The starting design is a minibinder of 81 residues whose two helices lie across a DUF1840 domain-containing protein from a Pseudomonadales bacterium.

Target sequence: MLIRFKSDKSGSFIMQESVAAPLLRMMGMSGGTEGAVSEDALRAALQHLEAALAAEQQPQQEREEDDEGEDEEEPVIGLAVRATPLLEMLRKAQAADGYVMWQPD

Starting design: SKKLERKIERLEKAVEKEGEELYKEYKEVFEKKKEKVKGAENEEEAIKEIKEEYRDYYKKNLDSLIEISEKELEKILKEYQ

Structure prediction before any mutation:
Amino acid sequence: MLIRFKSDKSGSFIMQESVAAPLLRMMGMSGGTEGAVSEDALRAALQHLEAALAAEQQPQQEREEDDEGEDEEEPVIGLAVRATPLLEMLRKAQAADGYVMWQPD
Amino acid sequence: SKKLERKIERLEKAVEKEGEELYKEYKEVFEKKKEKVKGAENEEEAIKEIKEEYRDYYKKNLDSLIEISEKELEKILKEYQ
């Protein structure tokens, strides 16, 4: 299933539910395929998403690097890549007092 | 150094994997949307619009992959200045 993200401050885009669901959970959304944020909820959602992505980019690998003797694990970039269009949309909406919504496409 | 080379190699592998997953998703989404308009009166025009929208979706994600990859490489190179 495809989820479409819309804003009054940005062009829309789509992503698969399997990608959108983790990102929406990071925004603090309780679930479902439809919702909207504005004002304080938009600010909170953006802050939560940014914090959650930053935590994923700080893997325990940096603390275990010498303990395991290998730096064998791959960098985690996949979800951050997929989040970028959503982050841009949220940031533009926050800066311009807009909204962001999502729904099944 | 050898440690630097290993970090760059792991980044390259992660980038390649993400690009492959992105392309696979693009193909799957495009095929699903094409099937929905199969047999419609305006099928050819609808397919053209689907192609344009999903090409733009793929390009947006690909540009993001390139940007994030460049930032990660920068971090690695700074670590070994």

Binder Leu22, Leu65 and Ile68 rest against a target helix bearing Ile77, Val81 and Arg82, and binder Glu25 forms a salt bridge with that arginine. Binder Val29 and Tyr54 cover the target's strands near Leu2 and Ile14. All structures and outcomes here are computed, with no affinity measured. Each mutant is built on, and compared with, the incumbent, the best design so far.

What does Leu11Glu + Leu65Glu + Glu72Lys do? Binder Leu65 rests on target Val81, while Leu11 grazes target Pro75 and Glu72 grazes target Gln57 and Ile77.

Prediction: The mutant ranks far lower and cannot be placed reliably. A charge against Val81 is a plausible cost, though no substitution is tested alone.

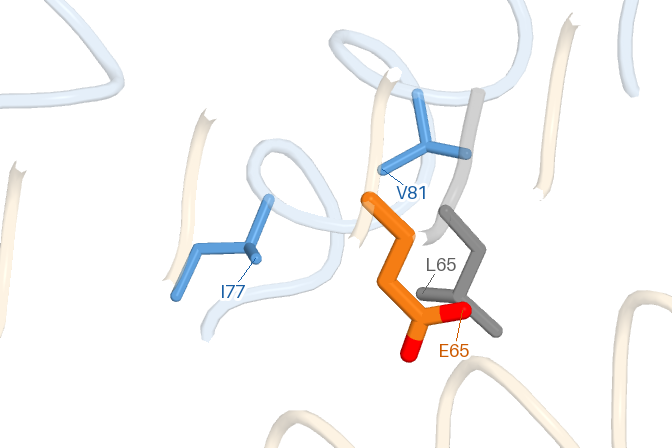
Leu65Glu near target Ile77 and Val81, with the old side chain gray, the new one orange and target residues blue. In every panel, a dashed line is a polar contact in that particular model; the discussion ignores those that don't recur across predictions.

How does Lys3Tyr + Lys33Leu + Ile68Val fare? Binder Lys3 has no steady partner, Lys33 touches target Leu2 and pairs with Asp105, and Ile68 covers target Ile77, Ala80 and Val81.

Prediction: Computed binding goes down, and the pose is uncertain. Losing a salt bridge and trimming a hydrophobic contact may both contribute.

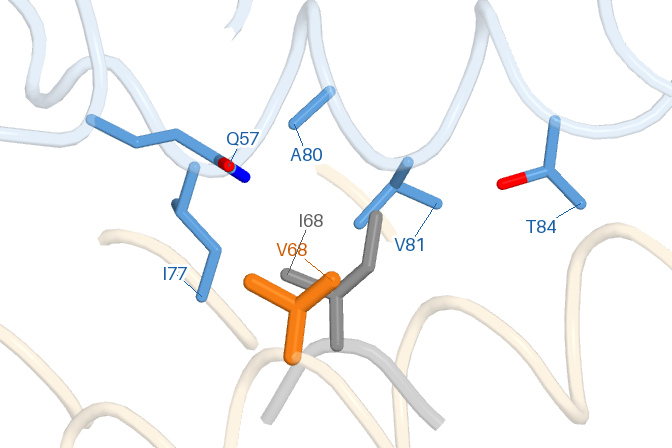
Ile68Val with target Gln57, Ile77, Ala80, Val81 and Thr84.

What about Val15Phe + Glu53Leu + Lys60Ile? Binder Val15 brushes target Ile77, Glu53 pairs with target Arg4, and Lys60 lies against target Pro85.

Prediction: It is predicted to bind far worse, with no dependable pose. Leucine cannot keep the bridge to Arg4, which may be part of the reason.

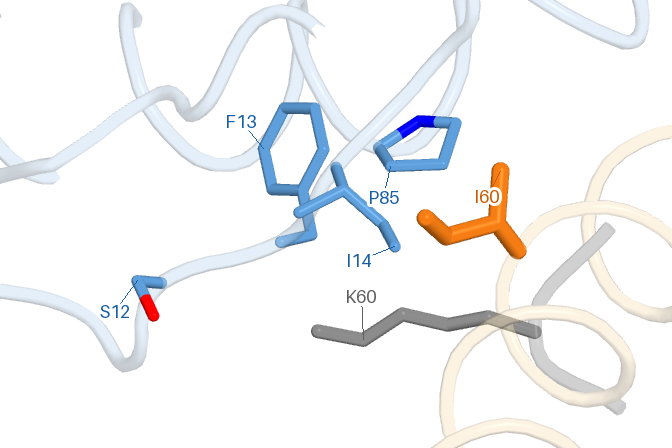
Lys60Ile, overlaid on the incumbent's pose, near target Ser12, Phe13, Ile14 and Pro85.

What follows from Lys13Arg + Ala14Ile + Glu72Arg? Binder Lys13 has no regular contact, and Ala14 and Glu72 only skim the target around Ile77.

Prediction: The mutant ranks higher and becomes the incumbent. Binder Ile14 and Arg72 both settle against target Ile77, Arg13 stays free, and binder Glu18 gains a bridge to target Arg82. Fuller burial of Ile77 probably helps, but the credit cannot be divided.

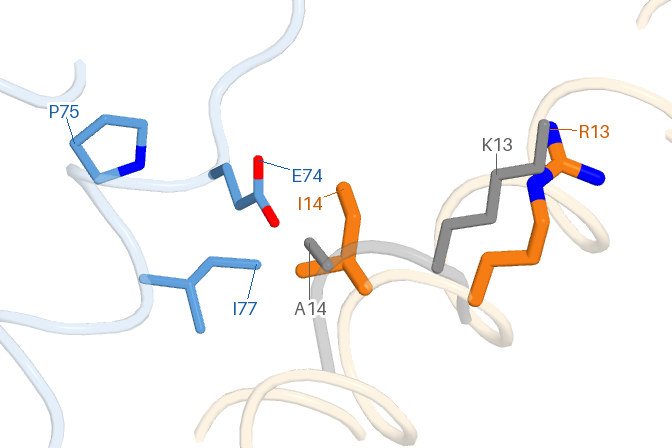
Ala14Ile and Lys13Arg with target Glu74, Pro75 and Ile77.

What happens with Val29Asp? The binder's valine sits on target Leu2, Ile14 and Gln16.

Prediction: This single substitution is predicted to impair binding severely, leaving no clear pose. A largely hydrophobic patch probably cannot repay the cost of stripping water from a carboxylate.

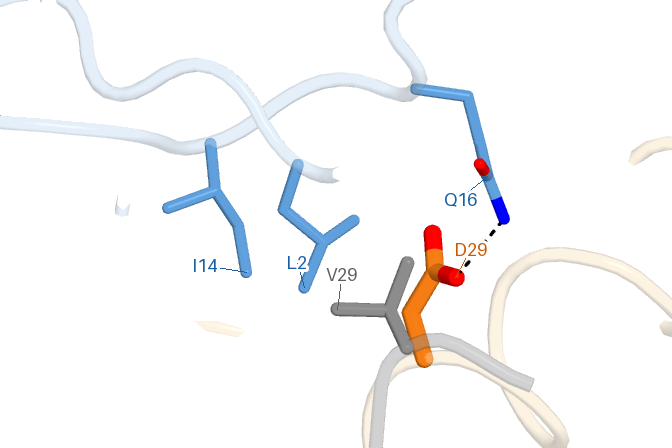
Val29Asp with target Leu2, Ile14 and Gln16.

And Glu21Asp? The binder's glutamate only just reaches target Arg82.

Prediction: Computed binding is about the same, so the incumbent stays. Aspartate keeps the charge and the glancing contact, and although binder Arg10 slips off target Glu72, little seems to depend on it.

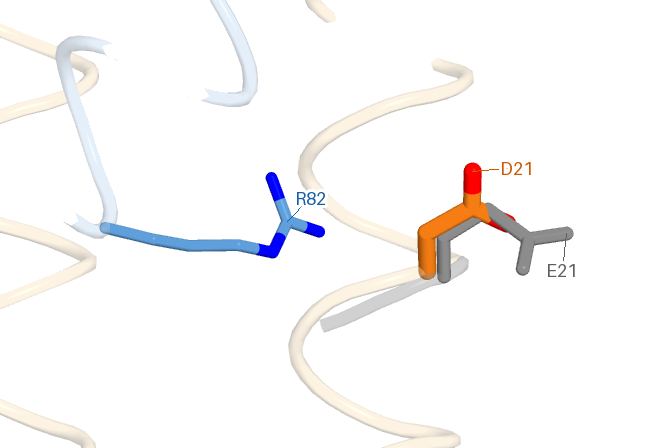
Glu21Asp beside target Arg82.

What does Glu25Ile do? Binder Glu25 lies along target Arg82 and forms a salt bridge with it.

Prediction: The mutant is far inferior by the score, and its placement is unreliable. Isoleucine offers the arginine neither charge nor hydrogen bonds, suggesting that this pairing is an anchor.

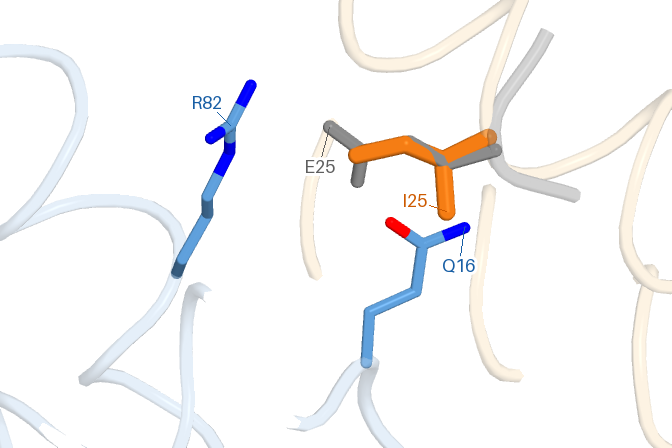
Glu25Ile with target Gln16 and Arg82.

How does Ile14Val + Glu28Trp + Lys33Leu compare? Binder Ile14 covers target Ile77, Glu28 hydrogen-bonds to target Gln16, and Lys33 pairs with target Asp105 near Leu2 and Arg4.

Prediction: It ranks lower, without a settled pose. Giving up two polar links and some cover on Ile77 could explain the drop.

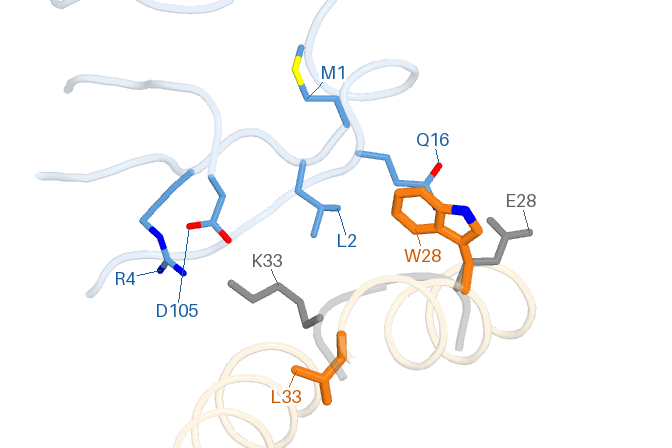
Lys33Leu and Glu28Trp with target Met1, Leu2, Arg4, Gln16 and Asp105.

What comes of Lys17His + Glu18Ser + Tyr57Leu? Binder Lys17 brushes target Glu74, Glu18 pairs with target Arg82, and Tyr57 leans on target Phe13.

Prediction: It is predicted to bind worse, and the pose is doubtful. The missing aromatic ring may matter, but its effect is mixed with the other two.

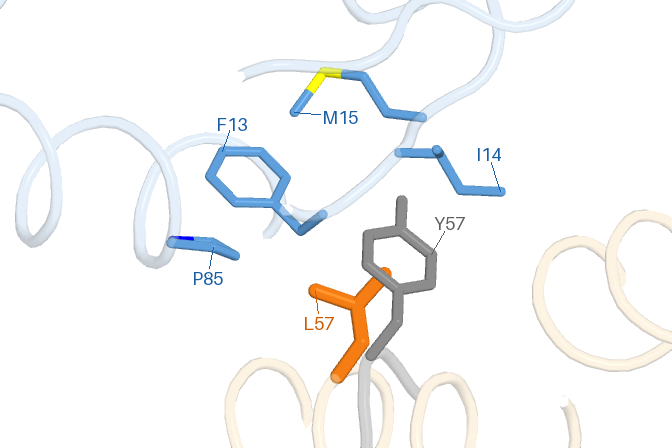
Tyr57Leu with target Phe13, Ile14, Met15 and Pro85.

What about Glu18Ile + Ile68Thr + Arg72Trp? Binder Glu18 bridges to target Arg82, Ile68 meets target Ala80 and Val81, and Arg72 lies on target Ile77.

Prediction: Computed binding goes down sharply, with no trustworthy pose. Threonine's hydroxyl may suit its nonpolar neighbors poorly, or tryptophan may crowd the helix.

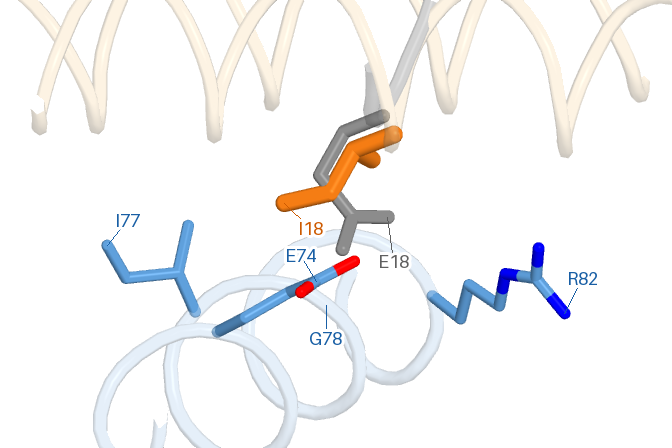
Glu18Ile with target Glu74, Ile77, Gly78 and Arg82.

How does Leu22Arg + Tyr54Trp + Asn61His fare? Binder Leu22 presses on target Val81 and Arg82, Tyr54 covers target Ile14, and Asn61 skims target Val81, Arg82 and Pro85.

Prediction: The mutant ranks much lower and finds no convincing position. One likely liability is a new positive charge beside Arg82, where a hydrophobic side chain sat.

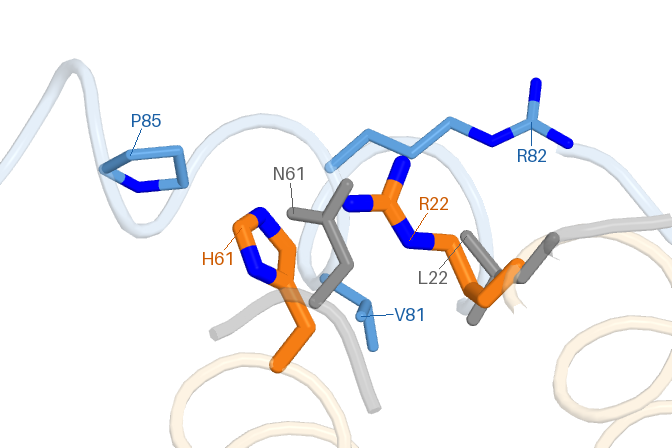
Leu22Arg and Asn61His with target Val81, Arg82 and Pro85.

What does Lys33Gln do? The binder's lysine touches target Leu2 and pairs with Asp105, but also sits near the positive Arg4.

Prediction: It is predicted to improve binding and is carried forward. Gln33 hydrogen-bonds to target Asp105 and touches target Ile14, while binder Glu53 gains a hydrogen bond to target Ser12. A neutral amide probably removes the repulsion while keeping a polar link, which leucine could not supply.

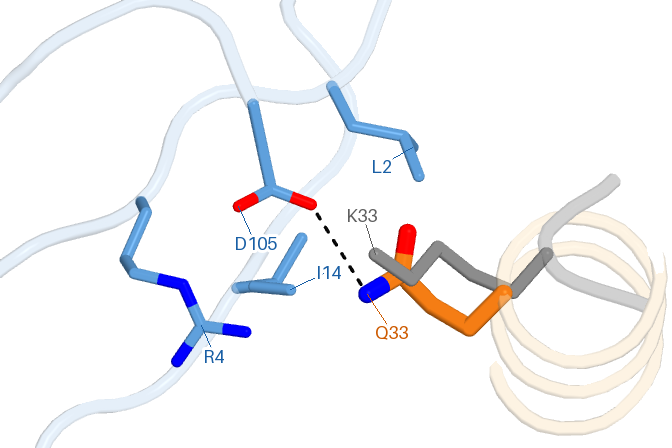
Lys33Gln with target Leu2, Arg4, Ile14 and Asp105.

And Leu22Ala? The binder's leucine fills the space against target Val81 and Arg82.

Prediction: The mutant is predicted to bind much worse. Alanine hardly reaches Arg82 and leaves Val81, and binder Glu18 loses its salt bridge. Despite new contacts between binder Glu25 and target Gln16, the leucine's hydrophobic bulk appears to be needed.

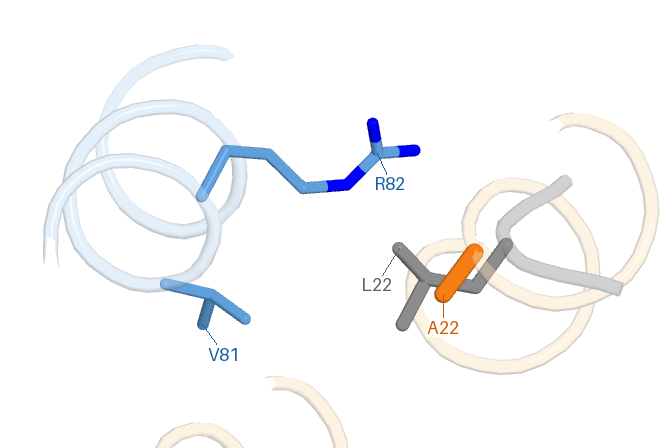
Leu22Ala with target Val81 and Arg82.

What follows from Glu25Asp + Gln33Leu + Tyr54Leu? Binder Glu25 pairs with target Arg82, Gln33 bonds to target Asp105, and both Gln33 and Tyr54 touch target Ile14.

Prediction: It is far inferior by the score, with an unresolved pose. Aspartate may be too short for Arg82, and leucine cannot hydrogen-bond to Asp105, though neither effect is isolated.

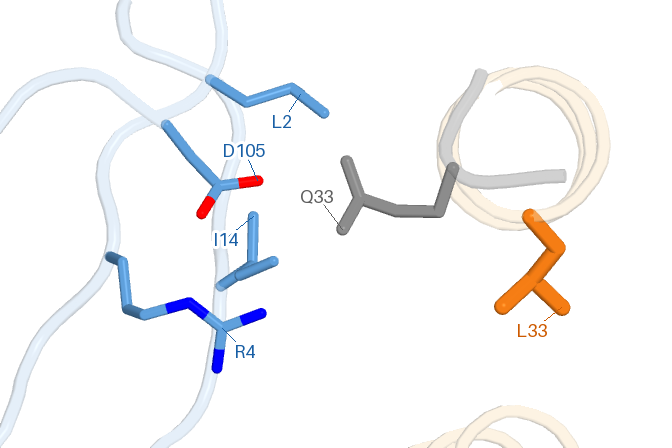
Gln33Leu, overlaid on the incumbent's pose, with target Leu2, Arg4, Ile14 and Asp105.

How does Lys3Arg + Glu18Val + Ser64Gly compare? Binder Lys3 grazes target Asp67, Glu18 touches target Gly78 and pairs with Arg82, and Ser64 meets target Val81 and hydrogen-bonds to Thr84.

Prediction: Computed binding goes up greatly, making this the incumbent. Binder Arg3 and Arg6 both bridge to target Glu65, Arg10 bonds to the backbone of target Glu64, and binder Ile14 reaches target Glu70. Val18 keeps the Gly78 contact, while Gly64 makes only faint ones. Engaging the acidic loop may drive the gain, though the three arrive together. The Glu18 bridge is evidently dispensable here, so its loss alone need not explain earlier drops.

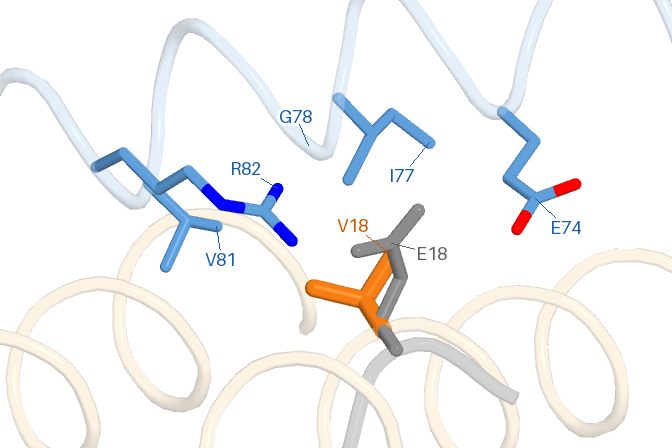
Glu18Val with target Glu74, Ile77, Gly78, Val81 and Arg82.

What happens with Tyr57Phe? The binder's tyrosine lies against target Phe13 and Pro85.

Prediction: The ranking is essentially unchanged, and tyrosine stays. Phenylalanine keeps both contacts and adds target Met15, suggesting that the hydroxyl contributes little.

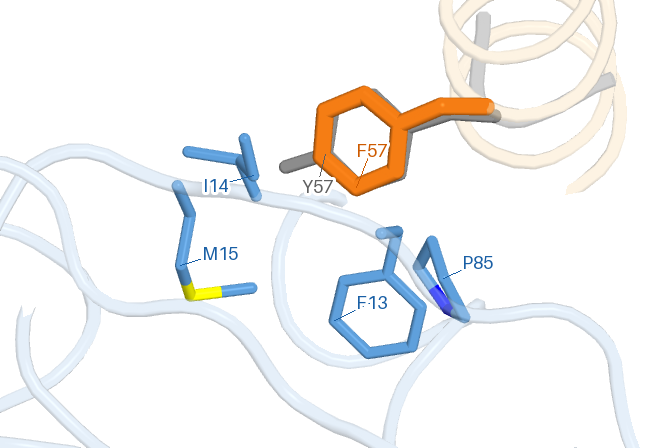
Tyr57Phe with target Phe13, Ile14, Met15 and Pro85.

What about Asn61Met + Gly64Glu + Leu65Ile? Binder Asn61 touches target Pro85, Gly64 skims target Val81 and Thr84, and Leu65 rests on Val81.

Prediction: The mutant ranks far lower. All three new side chains touch target Val81, and Met61 also reaches Arg82, yet binder Arg6 and Arg10 lose their bonds to the acidic loop and Val29 leaves target Ile14. Added bulk may shift the binder at the expense of distant contacts.

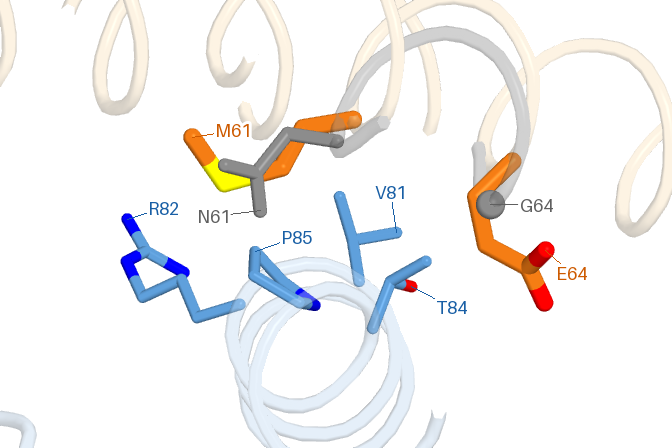
Asn61Met and Gly64Glu with target Val81, Arg82, Thr84 and Pro85.

The best design overall carries Lys3Arg + Lys13Arg + Ala14Ile + Glu18Val + Lys33Gln + Ser64Gly + Glu72Arg. It is predicted to bind far better than the start, with a confidently modelled interface.

Final design: SKRLERKIERLERIVEKVGEELYKEYKEVFEKQKEKVKGAENEEEAIKEIKEEYRDYYKKNLDGLIEISEKRLEKILKEYQ

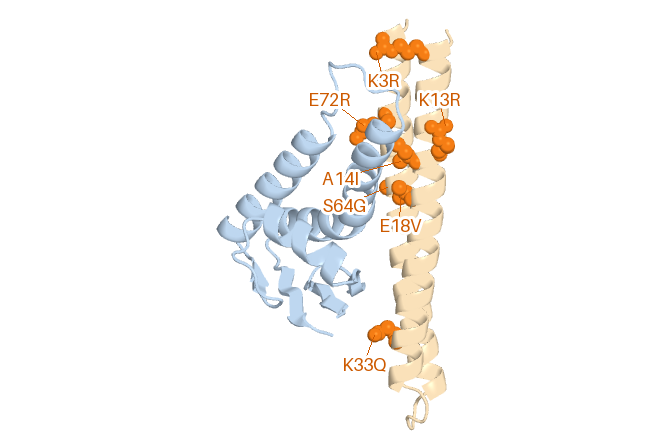
The final complex, with the target pale blue, the binder pale orange and side chains that differ from the start as orange spheres.

For this target, the predictions favor hydrophobic cover over Ile77 and Val81, supplied by binder Ile14, Leu22, Leu65 and Ile68, and over the strands, supplied by binder Val29, Tyr54 and an aromatic ring at 57. Around that core they favor a glutamate at binder position 25 for target Arg82 and a neutral hydrogen-bonding side chain at 33 for target Asp105. The best design also keeps binder Glu53 opposite target Arg4 and sets arginines at 3, 6, 10, 13 and 72 against the acidic stretch from target Glu64 to Glu74.

Single substitutions give the firmest warnings: avoid shrinking binder Leu22, making position 29 acidic, or trading Glu25 for a hydrophobic residue. Combined substitutions suggest, less certainly, avoiding leucine at 33, polar side chains at 65 and 68, and extra bulk at 61 and 64.